User: The target is a DUF4280 domain-containing protein from Bacteroidales: MDDSYVCSTARIQCSCGDKISTLTVFPDRTVWLTGQPQANISDHTSLKNIAPFGRCHTTAYPPTGAATAAAHGKLTPMPCVPNTPFPWMGGKNDVILKGQPALLKSSTLKCIYGGTITITFDGQK

The starting antibody Fv, numbered sequentially along each chain, is: VH: QVQLVQSGAEVKKPGASVKVSCKASGYTFTSYNMHWVRQAPGQGLEWMGYINPKAGDTKYNEKFKGKATMTSDTSASTAYMELSSLRSDDTAVYYCARALEGFYALAYWGQGTTVTVSS VL: DIVMTQSPSTLSASVGDRVTITCKASQSIEDELAWYQQKPGKAPKLLISDASTLQSGVPSRFSGSGSGTEFTLTISSLQPDDFATYFCQQGDMTPLTFGQGTKLEIK

Folding the sequences together gives this model.
């Protein structure tokens, strides 16, 4: 098992997106890994922690759904705005950082439009 | 040492199918996507897509949707790509490749599998 | 799709020459650009990632530069082992796309 803790500047991807993006952790942490703040499962706020994944390729995302309908069913992906209201799943429950379980590279995050967000690089340099 | 070892060359007739394998070693197979890239004779490189072996989800280049099917067997650390309804313009070398962690730069490549489609 | 255009398509040079190969993207790809070397009958070899990051085991005579839409691969003093075909590739978004290649030939 190649699991690891995660810190700011980690790279993330969405199953519905077309671009790898970045997890940002605010510098309000007491634990830092390789010079970056360590992440916990609460680091899921759209556009603050979770950068867009390029364009979203699911019609469950309303802009893509509308654009696809206007194109007579030809899938027309529109710019991603992640909608991630719930914490990361699969954190390290016995390691608490700023009141929440530490984030693991194996953790996943759901976008309500159906995308699964995974960590492709833990940010530790 | 990361290694990707592909199945041997195939000669097929139009309309047939072929399944190319790519056996991975030297890393945790389920931790990285497996990419597929084709190169027609004397031509450049075309990205075909990838499979995530942990979840089984795939991303295809639109050009190859319906032509290529990517699967994996995690117990064998092996990825597969099946090409259906072969045509002469499917003649190419097919590579599997693994990217650098967190990037789409393809650092590790299989030796390639030549698929020849001739009548 | 992001179109990657290489120039020149063929380059003739002598051992010891300094050469540059240019790659243009149809839209900004930031620094998400990789360079590959390919010799006949072999798989491509990654030389440079992120426009300028030299891969382990690649000689220091190779260097990359650029960002946004224009990128260069430079070989400062050609060696016999460097005669090959070179490809750029954008890794900014799927589908991943390659340049058409630059064949570097001995003069």
């Amino acid at each position: 098992m190649d699991d690891s803790y995660v810190c700011s500047t980690a790279r993330i991807q969405c199953s519905c997106g077309d671009k790898i993006s970045t997890l940002t952790v605010f510098p309000d942490r007491t634990v830092w890994l390789t010079g970056q703040p360590q992440a916990n499962i609460s680091d899921h706020t759209s556009l603050k922690n979770i950068a867009p994944f390029g364009r979203c390729h699911t019609t469950a995302y309303p802009p893509t759904g509308a654009a696809t309908a206007a194109a007579h069913g030809k899938l027309t992906p529109m710019p991603c705005v992640p909608n991630t209201p719930f914490p990361w799943m699969g954190g390290k429950n016995d390691v608490i950082l700023k009141g929440q379980p530490a984030l693991l590279k194996s953790s996943t995050l759901k976008c309500i439009y159906g995308g699964t967000i995974t960590i492709t690089f833990d940010g530790q340099k | 040492q990361v290694q990707l070892v592909q199945s041997g060359a195939e000669v097929k007739k139009p309309g047939a199918s072929v399944k190319v394998s790519c056996k991975a070693s030297g890393y945790t197979f389920t931790s990285y996507n497996m990419h597929w890239v084709r190169q027609a004779p004397g031509q450049g490189l075309e990205w075909m897509g990838y499979i995530n072996p942990k979840a089984g989800d795939t991303k295809y280049n639109e050009k190859f949707k319906g032509k290529a099917t990517m699967t994996s067997d995690t117990s064998a650390s092996t990825a597969y790509m099946e090409l259906s309804s072969l045509r002469s313009d499917d003649t190419a070398v097919y590579y599997c490749a693994r990217a650098l962690e967190g990037f789409y730069a393809l650092a590790y490549w299989g030796q390639g599998t030549t698929v020849t489609v001739s009548s | 799709d992001i179109v990657m255009t290489q120039s020149p398509s063929t380059l003739s040079a002598s051992v010891g020459d300094r050469v540059t190969i240019t790659c243009k993207a149809s839209q900004s790809i930031e620094d998400e650009l990789a360079w590959y070397q390919q010799k006949p009958g072999k798989a491509p070899k990654l030389l440079i990632s992120d426009a300028s990051t030299l891969q382990s085991g690649v000689p220091s005579r190779f260097s990359g530069s650029g960002s946004g839409t224009e990128f260069t691969l430079t070989i400062s003093s050609l060696q016999p082992d460097d005669f090959a075909t070179y490809f750029c590739q954008q890794g900014d978004m799927t589908p991943l796309t390659f340049g058409q290649g630059t064949k570097l030939e001995i003069k």

Model: All structures and outcomes here are computed predictions, plausible but not confirmed by measurement.

User: What does VL M93D do?

Model: Computed binding goes down sharply. In the parent, Met93 of CDR-L3 rests against target Lys19, whereas the mutant cannot be placed reliably on the target. Aspartate could in principle pair with lysine, so methionine's long nonpolar side chain probably matters more here than a charge.

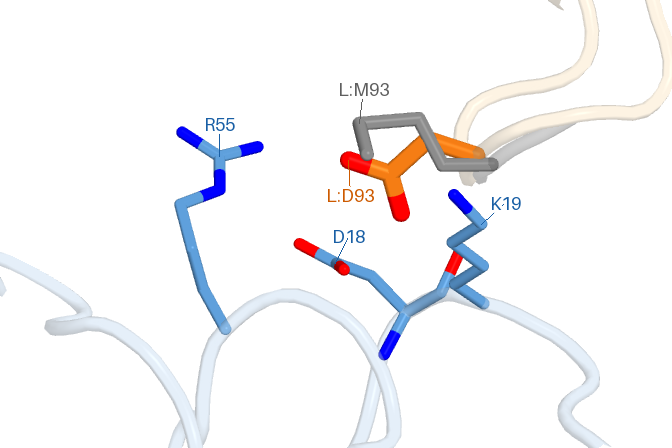
VL M93D laid onto the parent's pose near target Asp18, Lys19 and Arg55, with the old side chain gray, the new one orange and target residues blue. The close-ups each come from a single predicted structure, whose polar contacts are dashed; some don't hold up in repeat predictions, and the text doesn't count them.

User: What about VH Y104F?

Model: Predicted binding is essentially unchanged, and the parent stays. Either ring at this CDR-H3 position lies against target Ile20, suggesting that the hydroxyl adds little.

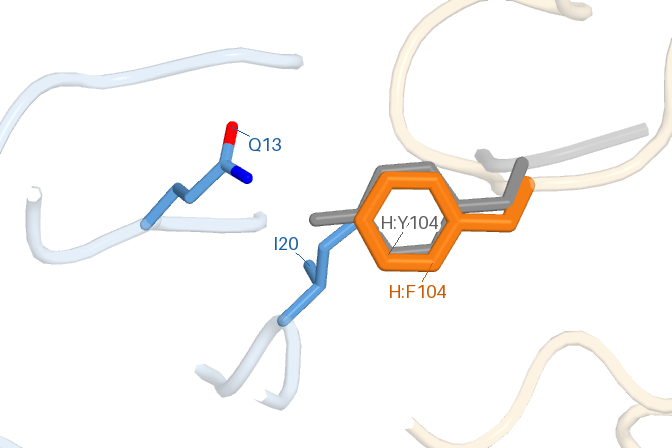
VH Y104F with target Gln13 and Ile20.

User: How does VL T94H fare?

Model: It is predicted to bind far worse. Thr94 in CDR-L3 shares a main-chain hydrogen bond with the backbone of target Asp18, but with histidine no dependable binding arrangement emerges. The ring may fit poorly where the backbones meet.

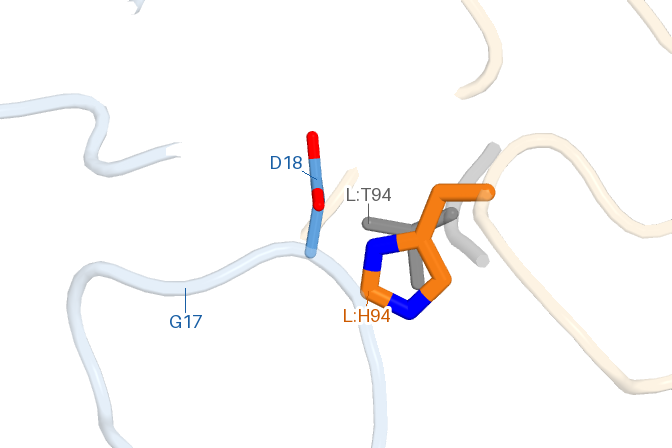
VL T94H with target Gly17 and Asp18.

User: And VH K54R?

Model: This swap is computed to be favorable, and the mutant becomes the parent. Lys54 in CDR-H2 only grazes target Ser106, while arginine settles against it, perhaps because its flat guanidinium group offers more surface with the same charge. Hydrogen bonds also appear from VH Asn52 to target Thr118 and from VH Lys59 to the backbone of target Ser15.

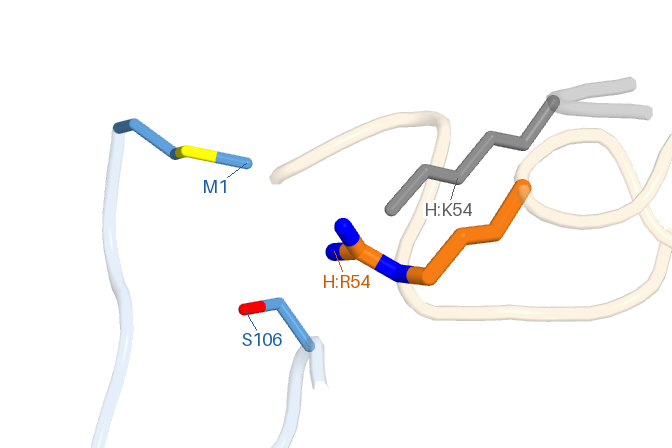
VH K54R with target Met1 and Ser106.

User: What happens with VL T94N?

Model: The mutant is far inferior by the score. Asparagine keeps the backbone bond to target Asp18 and adds packing there, while VH Lys59 gains packing against target Ser15, so the contacts do not explain the drop. Taken with the histidine result, it suggests that threonine's small, branched shape suits this spot.

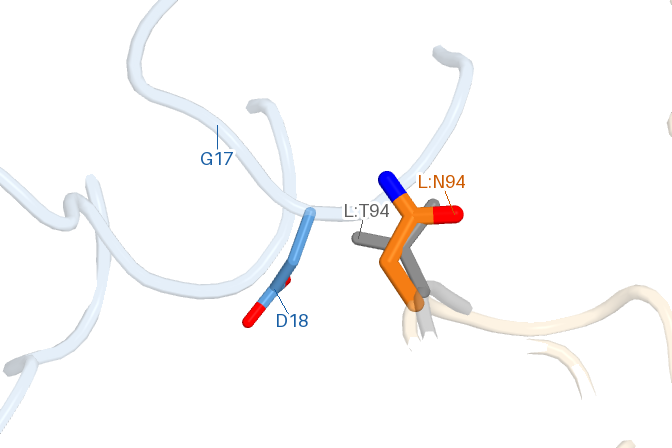
VL T94N with target Gly17 and Asp18.

User: What is the effect of VH P53L?

Model: Computed binding goes up, so Leu53 is carried forward. Neither residue makes lasting contact with the target, but nearby VH Tyr50 picks up a hydrogen bond to target Gln13, and VH Arg54 now reaches target Thr118. Replacing the rigid proline may let CDR-H2 seat its other residues better.

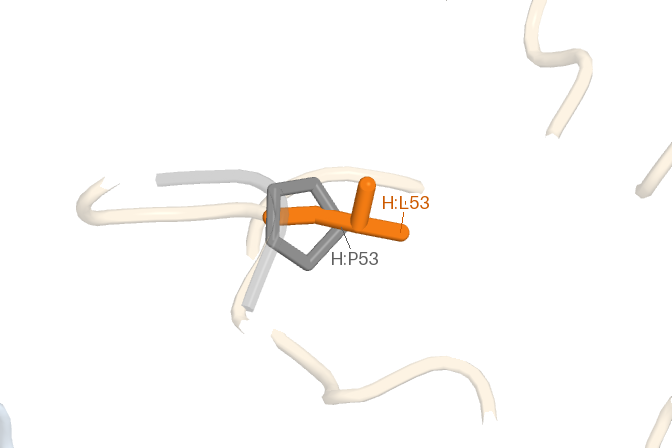
VH P53L, with no target residue close enough to draw.

User: How about VH A55M together with VL D92R?

Model: The pair is computed to be strongly unfavorable. In the parent, VH Ala55 brushes target Thr116 and Thr118, and VL Asp92 forms a salt bridge with target Lys19; the mutant has no trustworthy placement. Repulsion between arginine and that lysine is plausible, as is crowding by methionine, but the two effects cannot be separated.

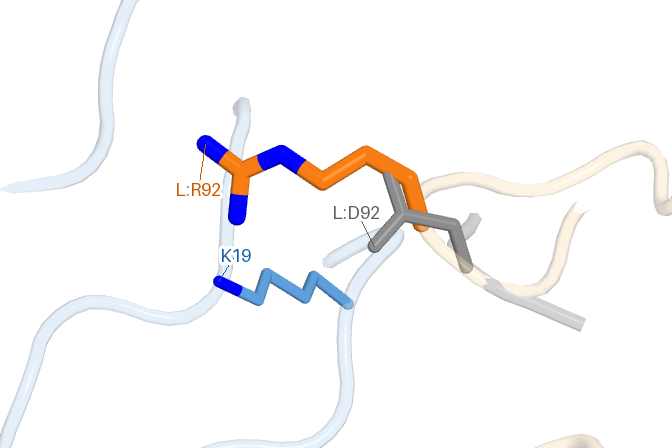
VL D92R with target Lys19.

User: And VH A55V with VH F103T?

Model: This mutant is predicted to bind better, and both swaps join the parent. In CDR-H2, Val55 fits against target Thr116 and Thr118, which alanine hardly reaches, and their methyl groups plausibly suit a small nonpolar partner. In CDR-H3, Phe103's contact with target Arg11 gives way to a faint one between Thr103 and target Ile20. Neither swap can be credited alone.

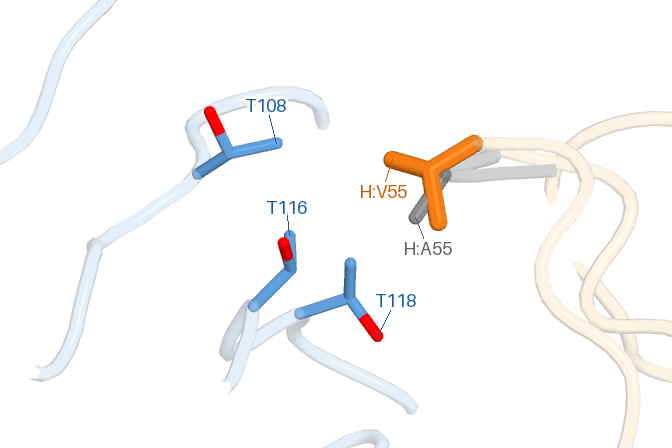
VH A55V with target Thr108, Thr116 and Thr118.

User: What do VH T28Y and VH G102H do together?

Model: Computed binding goes down. In CDR-H1, Tyr28 keeps threonine's contact with target Met1 and adds target Asp2. In CDR-H3, His102 retains glycine's backbone hydrogen bond to target Arg11 and leans on target Phe121, but loses the backbone pairing with target Thr120.

Elsewhere, VH Ser31 and the VH Glu101 backbone gain hydrogen bonds to target Asp2 and Thr120, respectively, while VL Met93 comes off target Lys19. The losses may outweigh the gains, though either swap could be responsible.

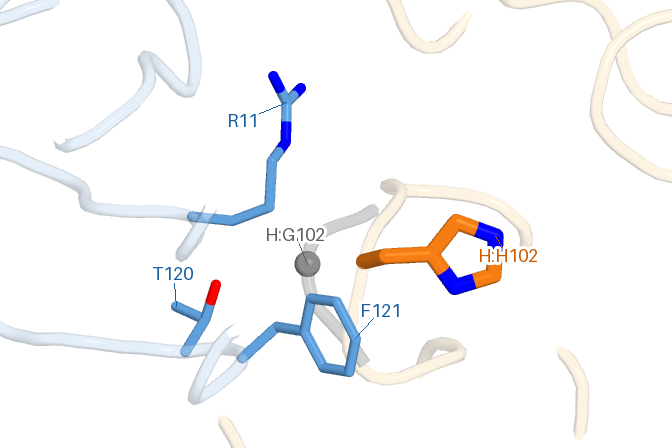
VH G102H with target Arg11, Thr120 and Phe121.

User: What about VH R54D with VH G102Y?

Model: By the score, this mutant is far inferior. VH Arg54 lies against target Ser106 and Thr118, whereas the shorter aspartate only skims them and target Lys105 and Thr108. VH Tyr102 keeps the backbone bond to target Arg11 but trades the one to target Thr120 for contact with target Phe121. Both swaps may contribute.

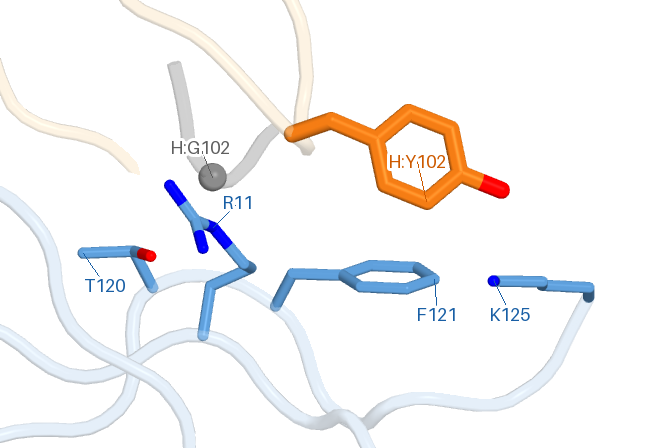
VH G102Y with target Arg11, Thr120, Phe121 and Lys125.

User: How does VL D92Y compare?

Model: It is computed to be about neutral, so Asp92 stays in CDR-L3. Tyrosine replaces the salt bridge to target Lys19 with a hydrogen bond and packing, while VL Met93 loses its contact with that lysine. The exchange seems to balance, implying that a negative charge is not essential here.

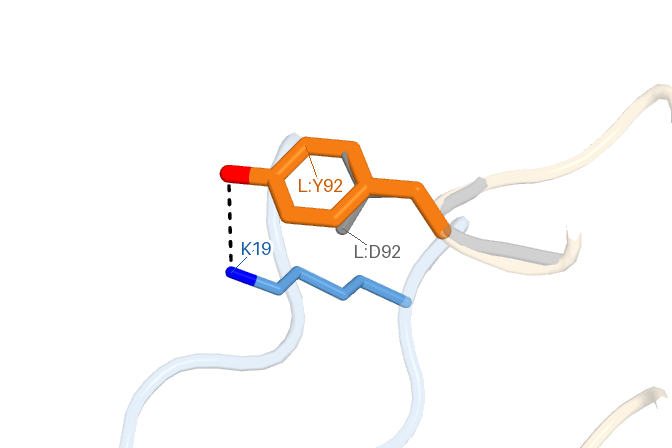
VL D92Y with target Lys19.

User: And VH N33Q with VH G102K?

Model: The mutant is predicted to bind worse. In CDR-H1, Gln33 hydrogen-bonds to target Gln13 as asparagine does. VH Lys102 keeps the backbone bond to target Arg11 and lies along target Arg11 and Phe121, but loses its bond to target Thr120, which the VH Glu101 backbone engages instead. Every glycine replacement tried here loses that pairing, a possible common cause, although none is tested alone.

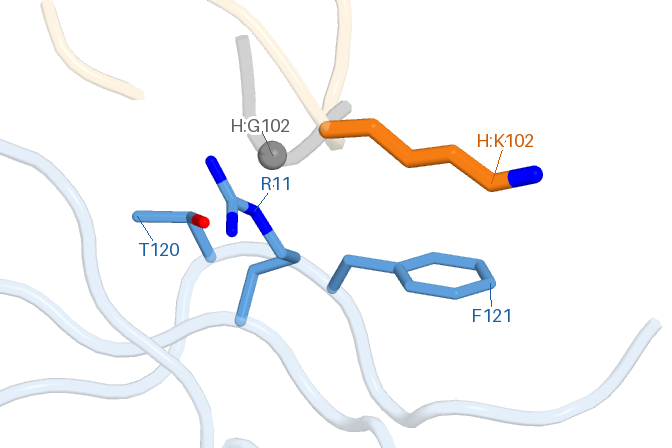
VH G102K with target Arg11, Thr120 and Phe121.

User: What does VH T30R change?

Model: Computed binding stays about level, and the parent is kept. Thr30 in CDR-H1 has only a glancing contact with target Met1, and arginine finds no consistent partner, so little seems to depend on this side chain.

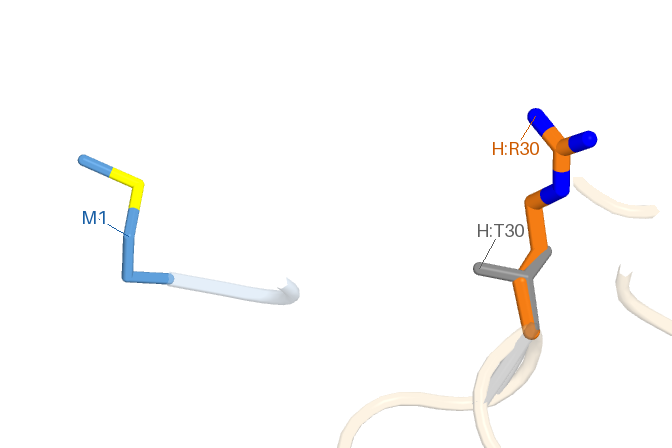
VH T30R with target Met1.

User: How does VH Y104F do in the current parent?

Model: It is again roughly equal by the score, so Tyr104 remains. Both rings sit against target Ile20, as before.

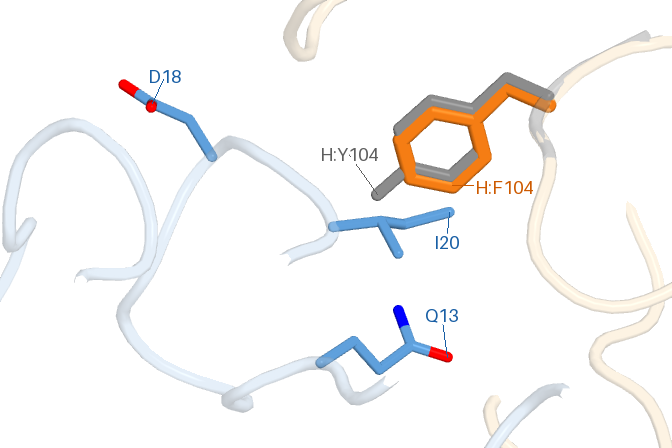
VH Y104F with target Gln13, Asp18 and Ile20.

User: Which design ranks highest, and what does this target want from a binder?

Model: The best carries VH P53L, K54R, A55V and F103T and is predicted to bind far better than the start: VH: QVQLVQSGAEVKKPGASVKVSCKASGYTFTSYNMHWVRQAPGQGLEWMGYINLRVGDTKYNEKFKGKATMTSDTSASTAYMELSSLRSDDTAVYYCARALEGTYALAYWGQGTTVTVSS VL: DIVMTQSPSTLSASVGDRVTITCKASQSIEDELAWYQQKPGKAPKLLISDASTLQSGVPSRFSGSGSGTEFTLTISSLQPDDFATYFCQQGDMTPLTFGQGTKLEIK

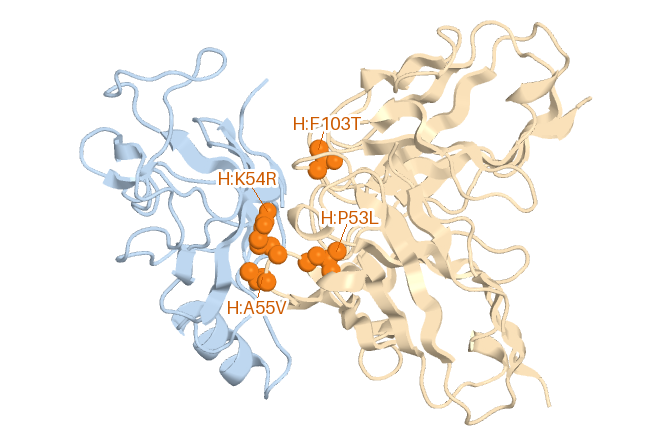
The whole final complex, with the target pale blue, the binder pale orange and side chains that differ from the start as orange spheres.

In CDR-H2, the predictions favor leucine over proline at VH 53, arginine at VH 54 against target Ser106 and Thr118, and valine at VH 55 against target Thr116 and Thr118, the last seen only alongside VH Thr103. Polar side chains supply hydrogen bonds: VH Asn33 to target Gln13, VH Asn52 to target Thr118, and VH Lys59 to the target backbone at Ser15 and Gly17.

In CDR-H3, the favored design pairs acidic VH Glu101 with target Lys105, uses VH Gly102 for backbone bonds to target Arg11 and Thr120, and sets an aromatic ring at VH 104 against target Ile20. In CDR-L3, the predictions favor aspartate or tyrosine at VL 92 facing target Lys19, with nonpolar VL Met93 beside it and compact VL Thr94 at target Asp18.

They argue against aspartate at VL 93 and histidine or asparagine at VL 94. Less firmly, because the evidence comes from paired swaps, they also disfavor large side chains at VH 102, aspartate at VH 54 and arginine at VL 92.